Engineer: A glycine lies among bulkier neighbours on the helical face of our target, a MafI family immunity protein from Lelliottia aquatilis. The binder is a nanobody, numbered sequentially rather than by an antibody scheme.

Target: MNANYDKIEKKFGELINSLKEIFTQSELNEVIEFIKHNEFGLAFDTTIDIIIEESKIIDKDTFHLITNLCTAMELDLDNTSNKLSHHVH

Starting nanobody: QVQLVESGGGLVQAGGSLRLSCAASGISIIGLTMAWYRQDPGKQRALVARITFVGRTKYDDSVKGRFTISRDNAKNTVHLQMNSLKPEDTAVYYCNAKNLGTDRNYWGQGTQVTVSS

A model of the two together, with the target as the first chain:
Amino acid sequence: MNANYDKIEKKFGELINSLKEIFTQSELNEVIEFIKHNEFGLAFDTTIDIIIEESKIIDKDTFHLITNLCTAMELDLDNTSNKLSHHVH
Amino acid sequence: QVQLVESGGGLVQAGGSLRLSCAASGISIIGLTMAWYRQDPGKQRALVARITFVGRTKYDDSVKGRFTISRDNAKNTVHLQMNSLKPEDTAVYYCNAKNLGTDRNYWGQGTQVTVSS
Repeated sequence: MNANYDKIEKKFGELINSLKEIFTQSELNEVIEFIKHNEFGLAFDTTIDIIIEESKIIDKDTFHLITNLCTAMELDLDNTSNKLSHHVH
Repeated sequence: QVQLVESGGGLVQAGGSLRLSCAASGISIIGLTMAWYRQDPGKQRALVARITFVGRTKYDDSVKGRFTISRDNAKNTVHLQMNSLKPEDTAVYYCNAKNLGTDRNYWGQGTQVTVSS
């Protein structure tokens, strides 16, 4: 099922803004490049991987932006929530 | 505090070029839509050019082909390259930053561009 690309891109914009203080500029630029090319699946996976691999801690507002994006992209919400369970403060 | 500071305005002859710069402090422009607006006396600000957080651009028809908006996220700056300037381009130009998630707008103080014939 195809997601609305304009809606998904805007939700990524909200997420990028919340991650400014957590991700390095290089990490943000990597995610933004995937978004720019409409590689939303890769952008999402890269975001999750960075949080996990770099031991980032995100607040509840950022977590909700991720789960809202996950739902809008029709991805597995339970899997995403489980992966991030120890990264939300 | 968030500040947007424009520079690069001035007096230039028709056919000339100017490069406007907008330096942001107190906020990272990453994730923001950045824009240049112009204001004529007694009128509301009008969009000249905007660039989204991923770099997609939009221009007012009157400046297409002559003006180029760009962003440099590493330097936290946005630019407007203004070529083939006309007297009609004379205005105060304002930098704008918009957060699409919160609908917050931030504005610079403006820089005067004056194009003489």

Analyst: Every structure and binding outcome here is a model's prediction, not a measurement.

Engineer: In the binder's CDR3, N99 grazes target N17. Which binds more strongly, N99K or the starting design?

Analyst: The starting design, by a wide predicted margin, so it remains the incumbent. The mutant has no reliable pose, possibly because the lysine brings positive charge near target K20.

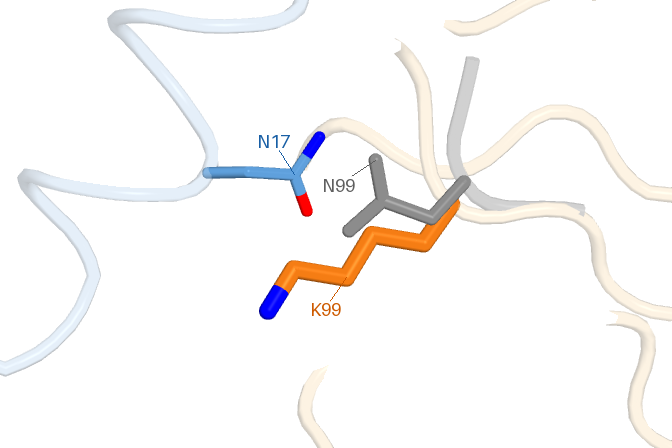
N99K beside target N17, with the old side chain gray, the new one orange and the target's residues blue. Throughout, dashed lines are the polar contacts of just the one model drawn; the text goes by what most predictions agree on, which may be fewer bonds.

Engineer: In CDR1, the S28 backbone hydrogen-bonds to target K20 and L32 brushes target N17 and K20, while N99 grazes N17. How would S28N+L32D+N99D fare?

Analyst: Likely far better, and it becomes the incumbent. D32 forms a salt bridge with target K20, N28 keeps the backbone bond and adds a hydrogen bond to target Q25, and D99 lightly touches N17 and K20. Binder I30 trades its backbone bond to K20 for packing against target K20 and I32, and binder L100 meets target G13. Pairing the lysine with an acid plausibly helps, though no substitution is isolated.

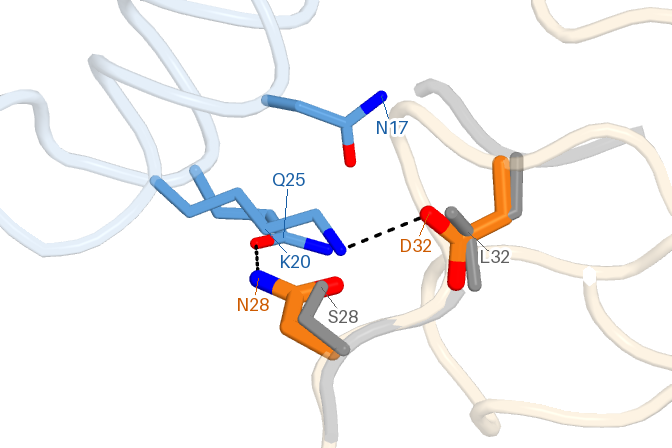
S28N and L32D with target N17, K20 and Q25.

Engineer: N28 bonds to target K20 and Q25, L100 rests on target G13, and G101 skims target E14 and N17. Does N28S+L100N+G101P sacrifice binding strength?

Analyst: Yes, predicted strength drops. N100 hydrogen-bonds to target K10 and lies against G13 and E14, and P101 meets target N17. But S28 contacts only target K20, and binder I30 also loses Q25. Those losses may outweigh the CDR3 gains.

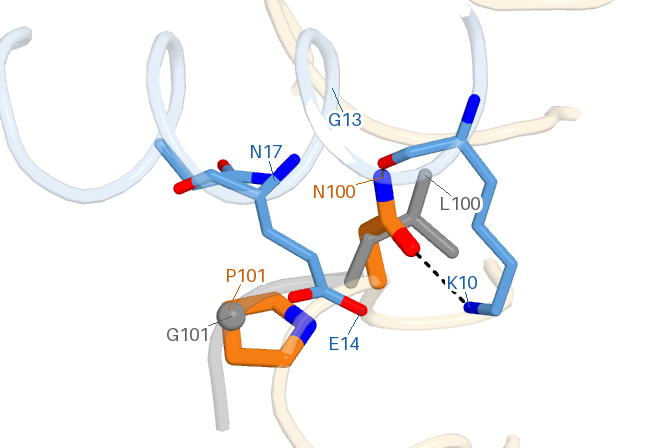
L100N and G101P with target K10, G13, E14 and N17.

Engineer: Besides N28's bonds, the G31 backbone bonds to target N17, and F53 in CDR2 nestles among target E9, F12, G13, I16, I32 and I35. What would you expect from N28D+G31M+F53Y?

Analyst: Expect much weaker binding, with no dependable pose. Methionine may crowd the close approach that glycine allows, but the three effects can't be separated.

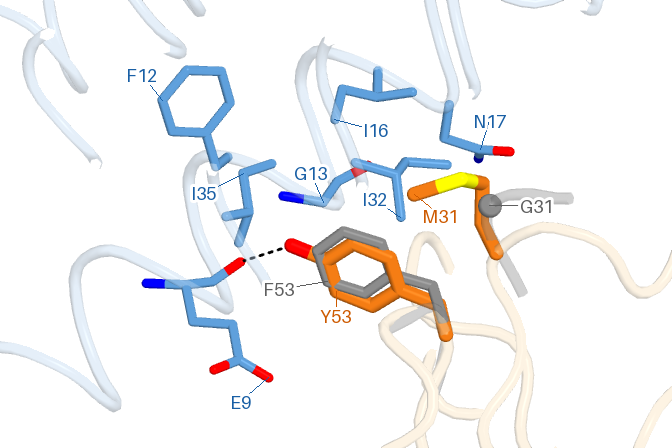
F53Y and G31M with target residues including G13, N17 and I35.

Engineer: If F53P were the only difference, taking the ring from that patch around target G13, would binding remain the same?

Analyst: No, it is predicted to fall sharply, and no clear pose emerges. Proline probably can't fill the space above the glycine, and may distort CDR2.

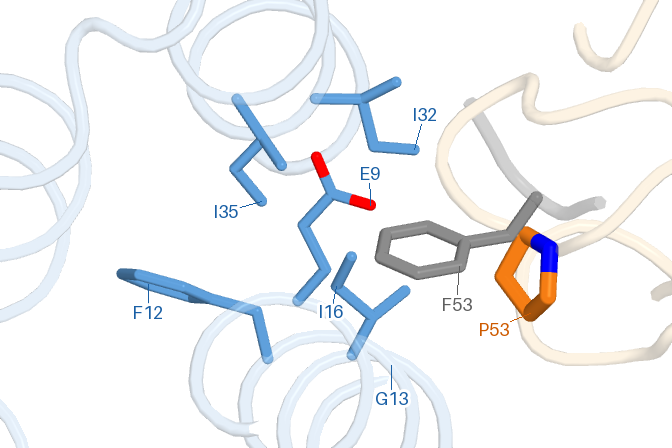
F53P with target E9, F12, G13, I16, I32 and I35.

Engineer: G31 bonds to target N17, D32 pairs with target K20, and L100 touches target G13. Rank G31D+D32W+L100N against the incumbent.

Analyst: The incumbent is predicted to bind far more strongly. The mutant can't be placed with confidence. Removing the salt bridge and adding a side chain at 31 are both plausible causes.

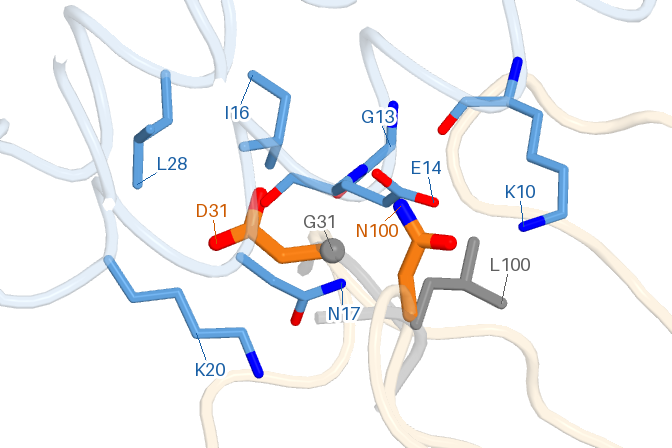
L100N and G31D with target residues including G13, N17 and K20.

Engineer: T33 in CDR1 and K58 in CDR2 make no lasting target contact, while F53 covers the patch around target G13. How would T33E+F53Y+K58D fare?

Analyst: Likely better, and it takes over as incumbent. Y53 hydrogen-bonds to the backbone of target E9 and G13 while packing against them, I32 and I35. E33 and D58 have no persistent contacts. The hydroxyl is a tempting explanation, but the more negative charge could also contribute.

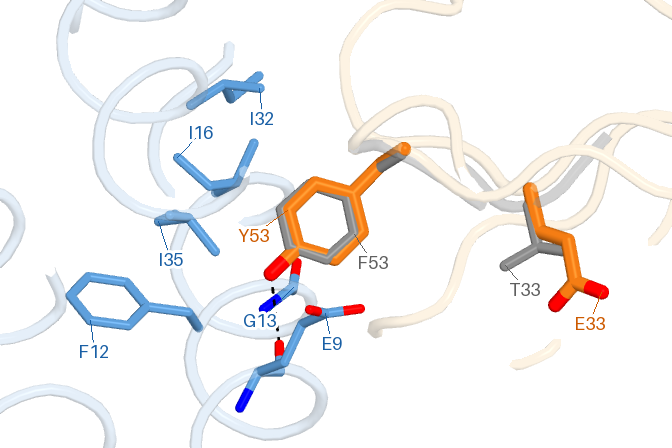
F53Y and T33E with target residues including E9, G13 and I35.

Engineer: I30 lies against target K20, Q25, L28 and I32, D32 pairs with K20, and V54 rests on target I35 and K36. Does I30E+D32Q+V54Y cost strength?

Analyst: Yes, a great deal in the prediction, which gives no trustworthy pose. Charge in a largely hydrophobic contact, a neutralized salt bridge or extra bulk at 54 could each be responsible.

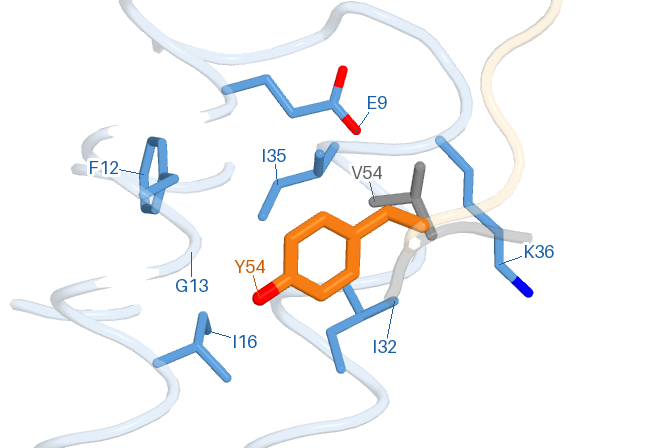
V54Y with target residues including I32, I35 and K36.

Engineer: N28 bonds to target K20 and Q25, G31 to target N17, and Y53 to target E9 and G13. What should I expect from N28M+G31H+Y53V?

Analyst: Expect far weaker binding, without a settled pose. The mutant gives up hydrogen-bonding groups at 28 and 53, loses the tyrosine ring and enlarges 31, and any of these might hurt.

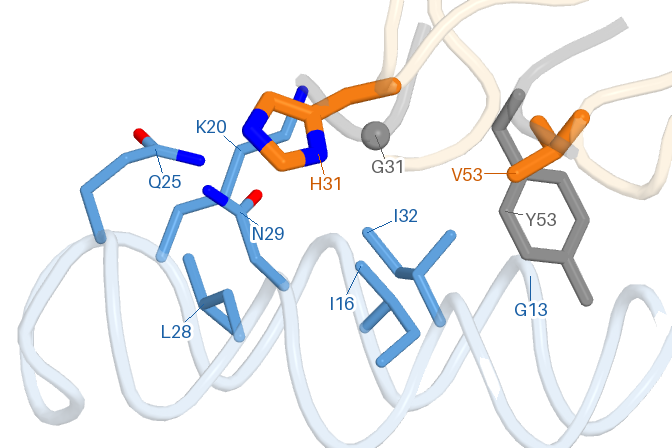
Y53V and G31H with target residues including G13, K20 and I32.

Engineer: With D32Y alone, replacing the partner of target K20, would binding stay the same?

Analyst: No, modelled binding drops steeply. Y32 finds no stable contact, binder N28 loses its bonds to target K20 and Q25, and binder I30 comes off K20. This suggests the salt bridge also holds the neighbouring CDR1 residues in place.

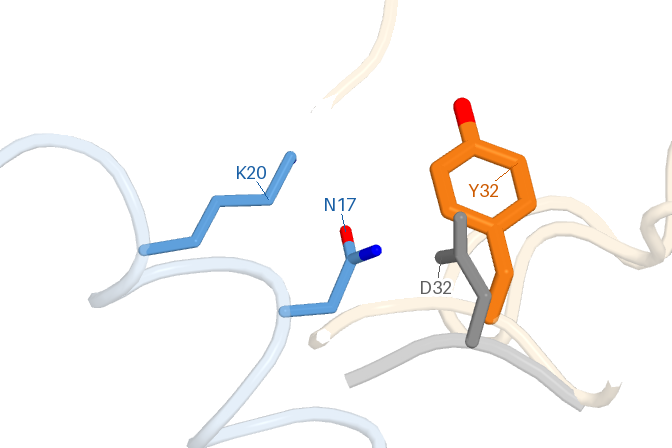
D32Y with target N17 and K20.

Engineer: G101 in CDR3 only brushes target N17. Which binds more strongly, G101L or the incumbent?

Analyst: The mutant is predicted to be stronger and becomes the incumbent. L101 settles against target E14, N17, S18 and L65, probably burying surface that glycine leaves open.

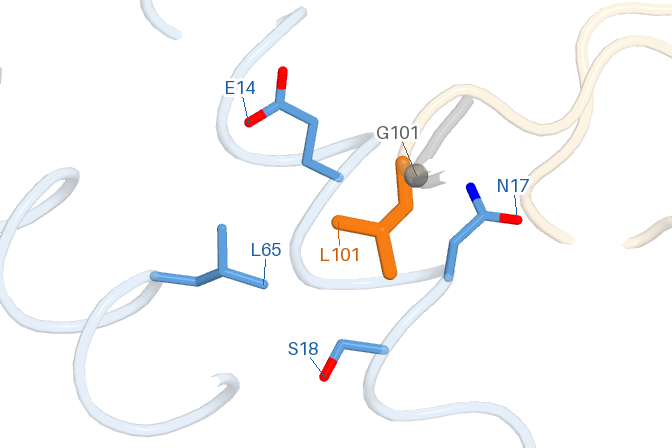
G101L with target E14, N17, S18 and L65.

Engineer: D32 still pairs with target K20. How would a binder carrying D32P fare?

Analyst: Likely far worse, and its placement is uncertain. Proline has no charge to offer the lysine and may also bend CDR1.

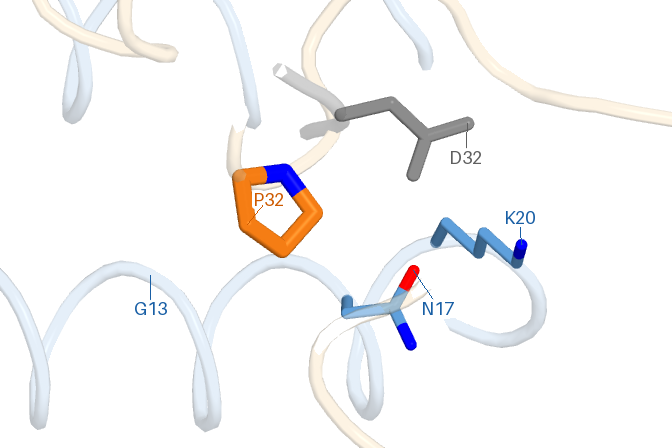
D32P with target G13, N17 and K20.

Engineer: Y53 bonds to the backbone of target E9 and G13 and leans on I32 and I35. Does Y53R sacrifice strength?

Analyst: Yes, the predicted loss is large, with no convincing pose. Arginine can donate hydrogen bonds, but a flexible, charged chain seems a poor replacement for a ring on this partly hydrophobic patch.

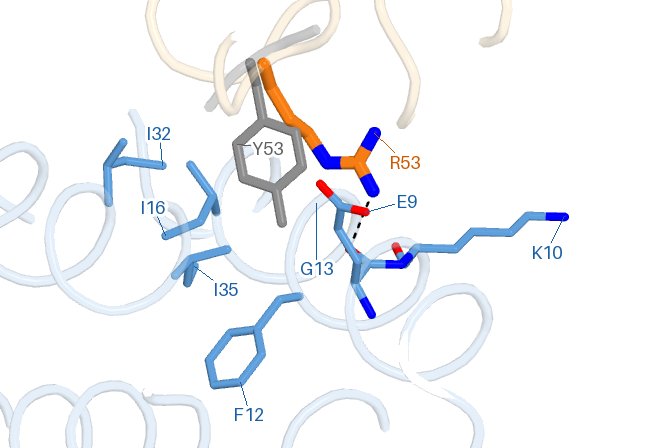
Y53R with target residues including E9, K10, G13 and I35.

Engineer: Y53 has those same contacts, D99 grazes target N17, and L101 covers target E14, N17, S18 and L65. What would you expect from Y53F+D99G+L101S?

Analyst: Expect much weaker binding. F53 keeps the packing without the hydrogen bonds, G99 has no lasting contact, and S101 reaches only target E14. Binder R104 now sits near the like charge of target K20, so repulsion may compound the lost contacts.

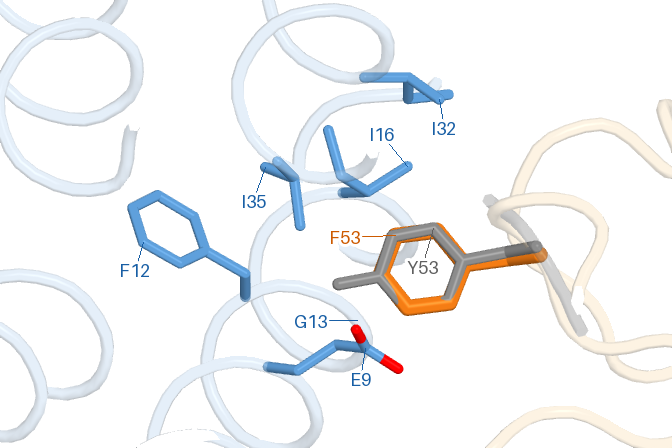
Y53F with target E9, F12, G13, I16, I32 and I35.

Engineer: D32 pairs with target K20, Y53 bonds to the target backbone, and D99 skims target N17. Would binding be unchanged with D32Y+Y53F+D99R?

Analyst: No, computed binding falls greatly, and no firm pose appears. D32Y is damaging by itself in an earlier incumbent, and R99 may add repulsion near K20.

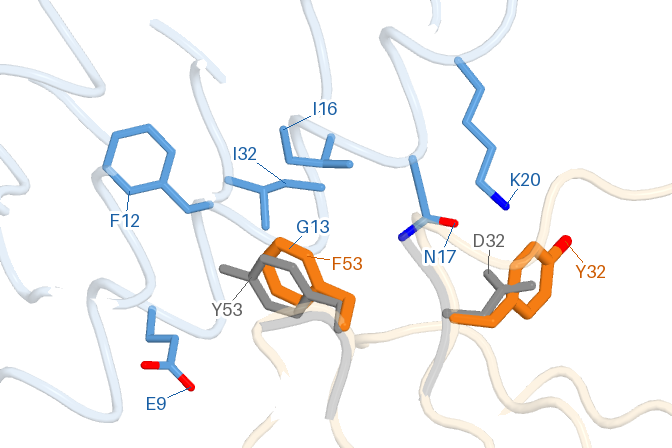
Y53F and D32Y with target residues including E9, G13 and K20.

Engineer: L101 lies against target E14, N17, S18 and L65. How does L101E rank against the incumbent?

Analyst: The incumbent is predicted to bind much more strongly, and the mutant lacks a credible pose. Glutamate probably repels target E14 and suits L65 poorly.

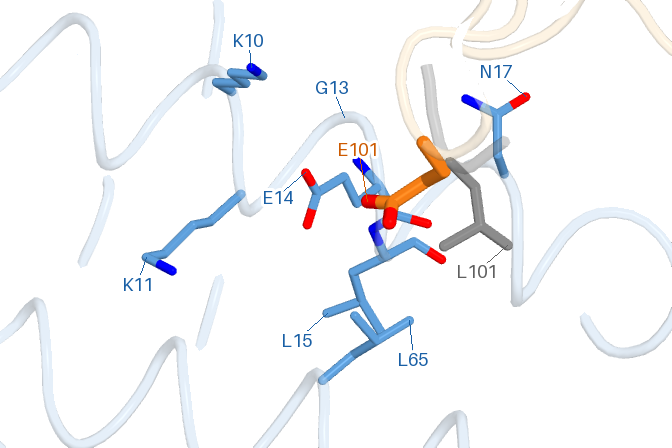
L101E with target residues including E14, N17 and L65.

Engineer: Which design is best overall?

Analyst: The one carrying S28N+L32D+T33E+F53Y+K58D+N99D+G101L. It is predicted to bind far better than the start, with a confidently modelled interface.

Final nanobody: QVQLVESGGGLVQAGGSLRLSCAASGINIIGDEMAWYRQDPGKQRALVARITYVGRTDYDDSVKGRFTISRDNAKNTVHLQMNSLKPEDTAVYYCNAKDLLTDRNYWGQGTQVTVSS

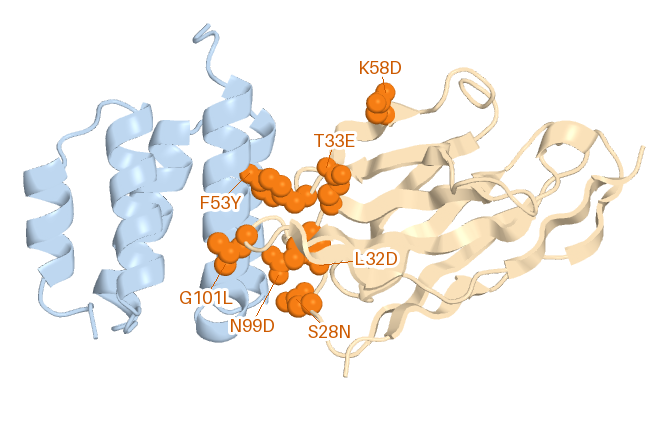
The final complex, with the target pale blue, the binder pale orange and side chains that differ from the start as orange spheres.

Engineer: What does this target want from a binder?

Analyst: The predictions favor aspartate at 32 to pair with target K20, an aromatic ring at 53 over target G13, perhaps best tyrosine for its bonds to the backbone, and a hydrophobic leucine at 101 reaching target L65.

Around these, the best design has N28 bonding to target K20 and Q25, glycine at 31 bonding to target N17, and hydrophobic packing from I30, V54 and L100, although these positions change only in combinations. Binder R56 pairs with target E9 and bonds to K36 and N38, and framework N73 bonds to target Q25; neither is varied.

The predictions disfavor replacing the acid at 32, proline or arginine at 53, glutamate at 101, positive charge at 99 and, less certainly, larger residues at 31.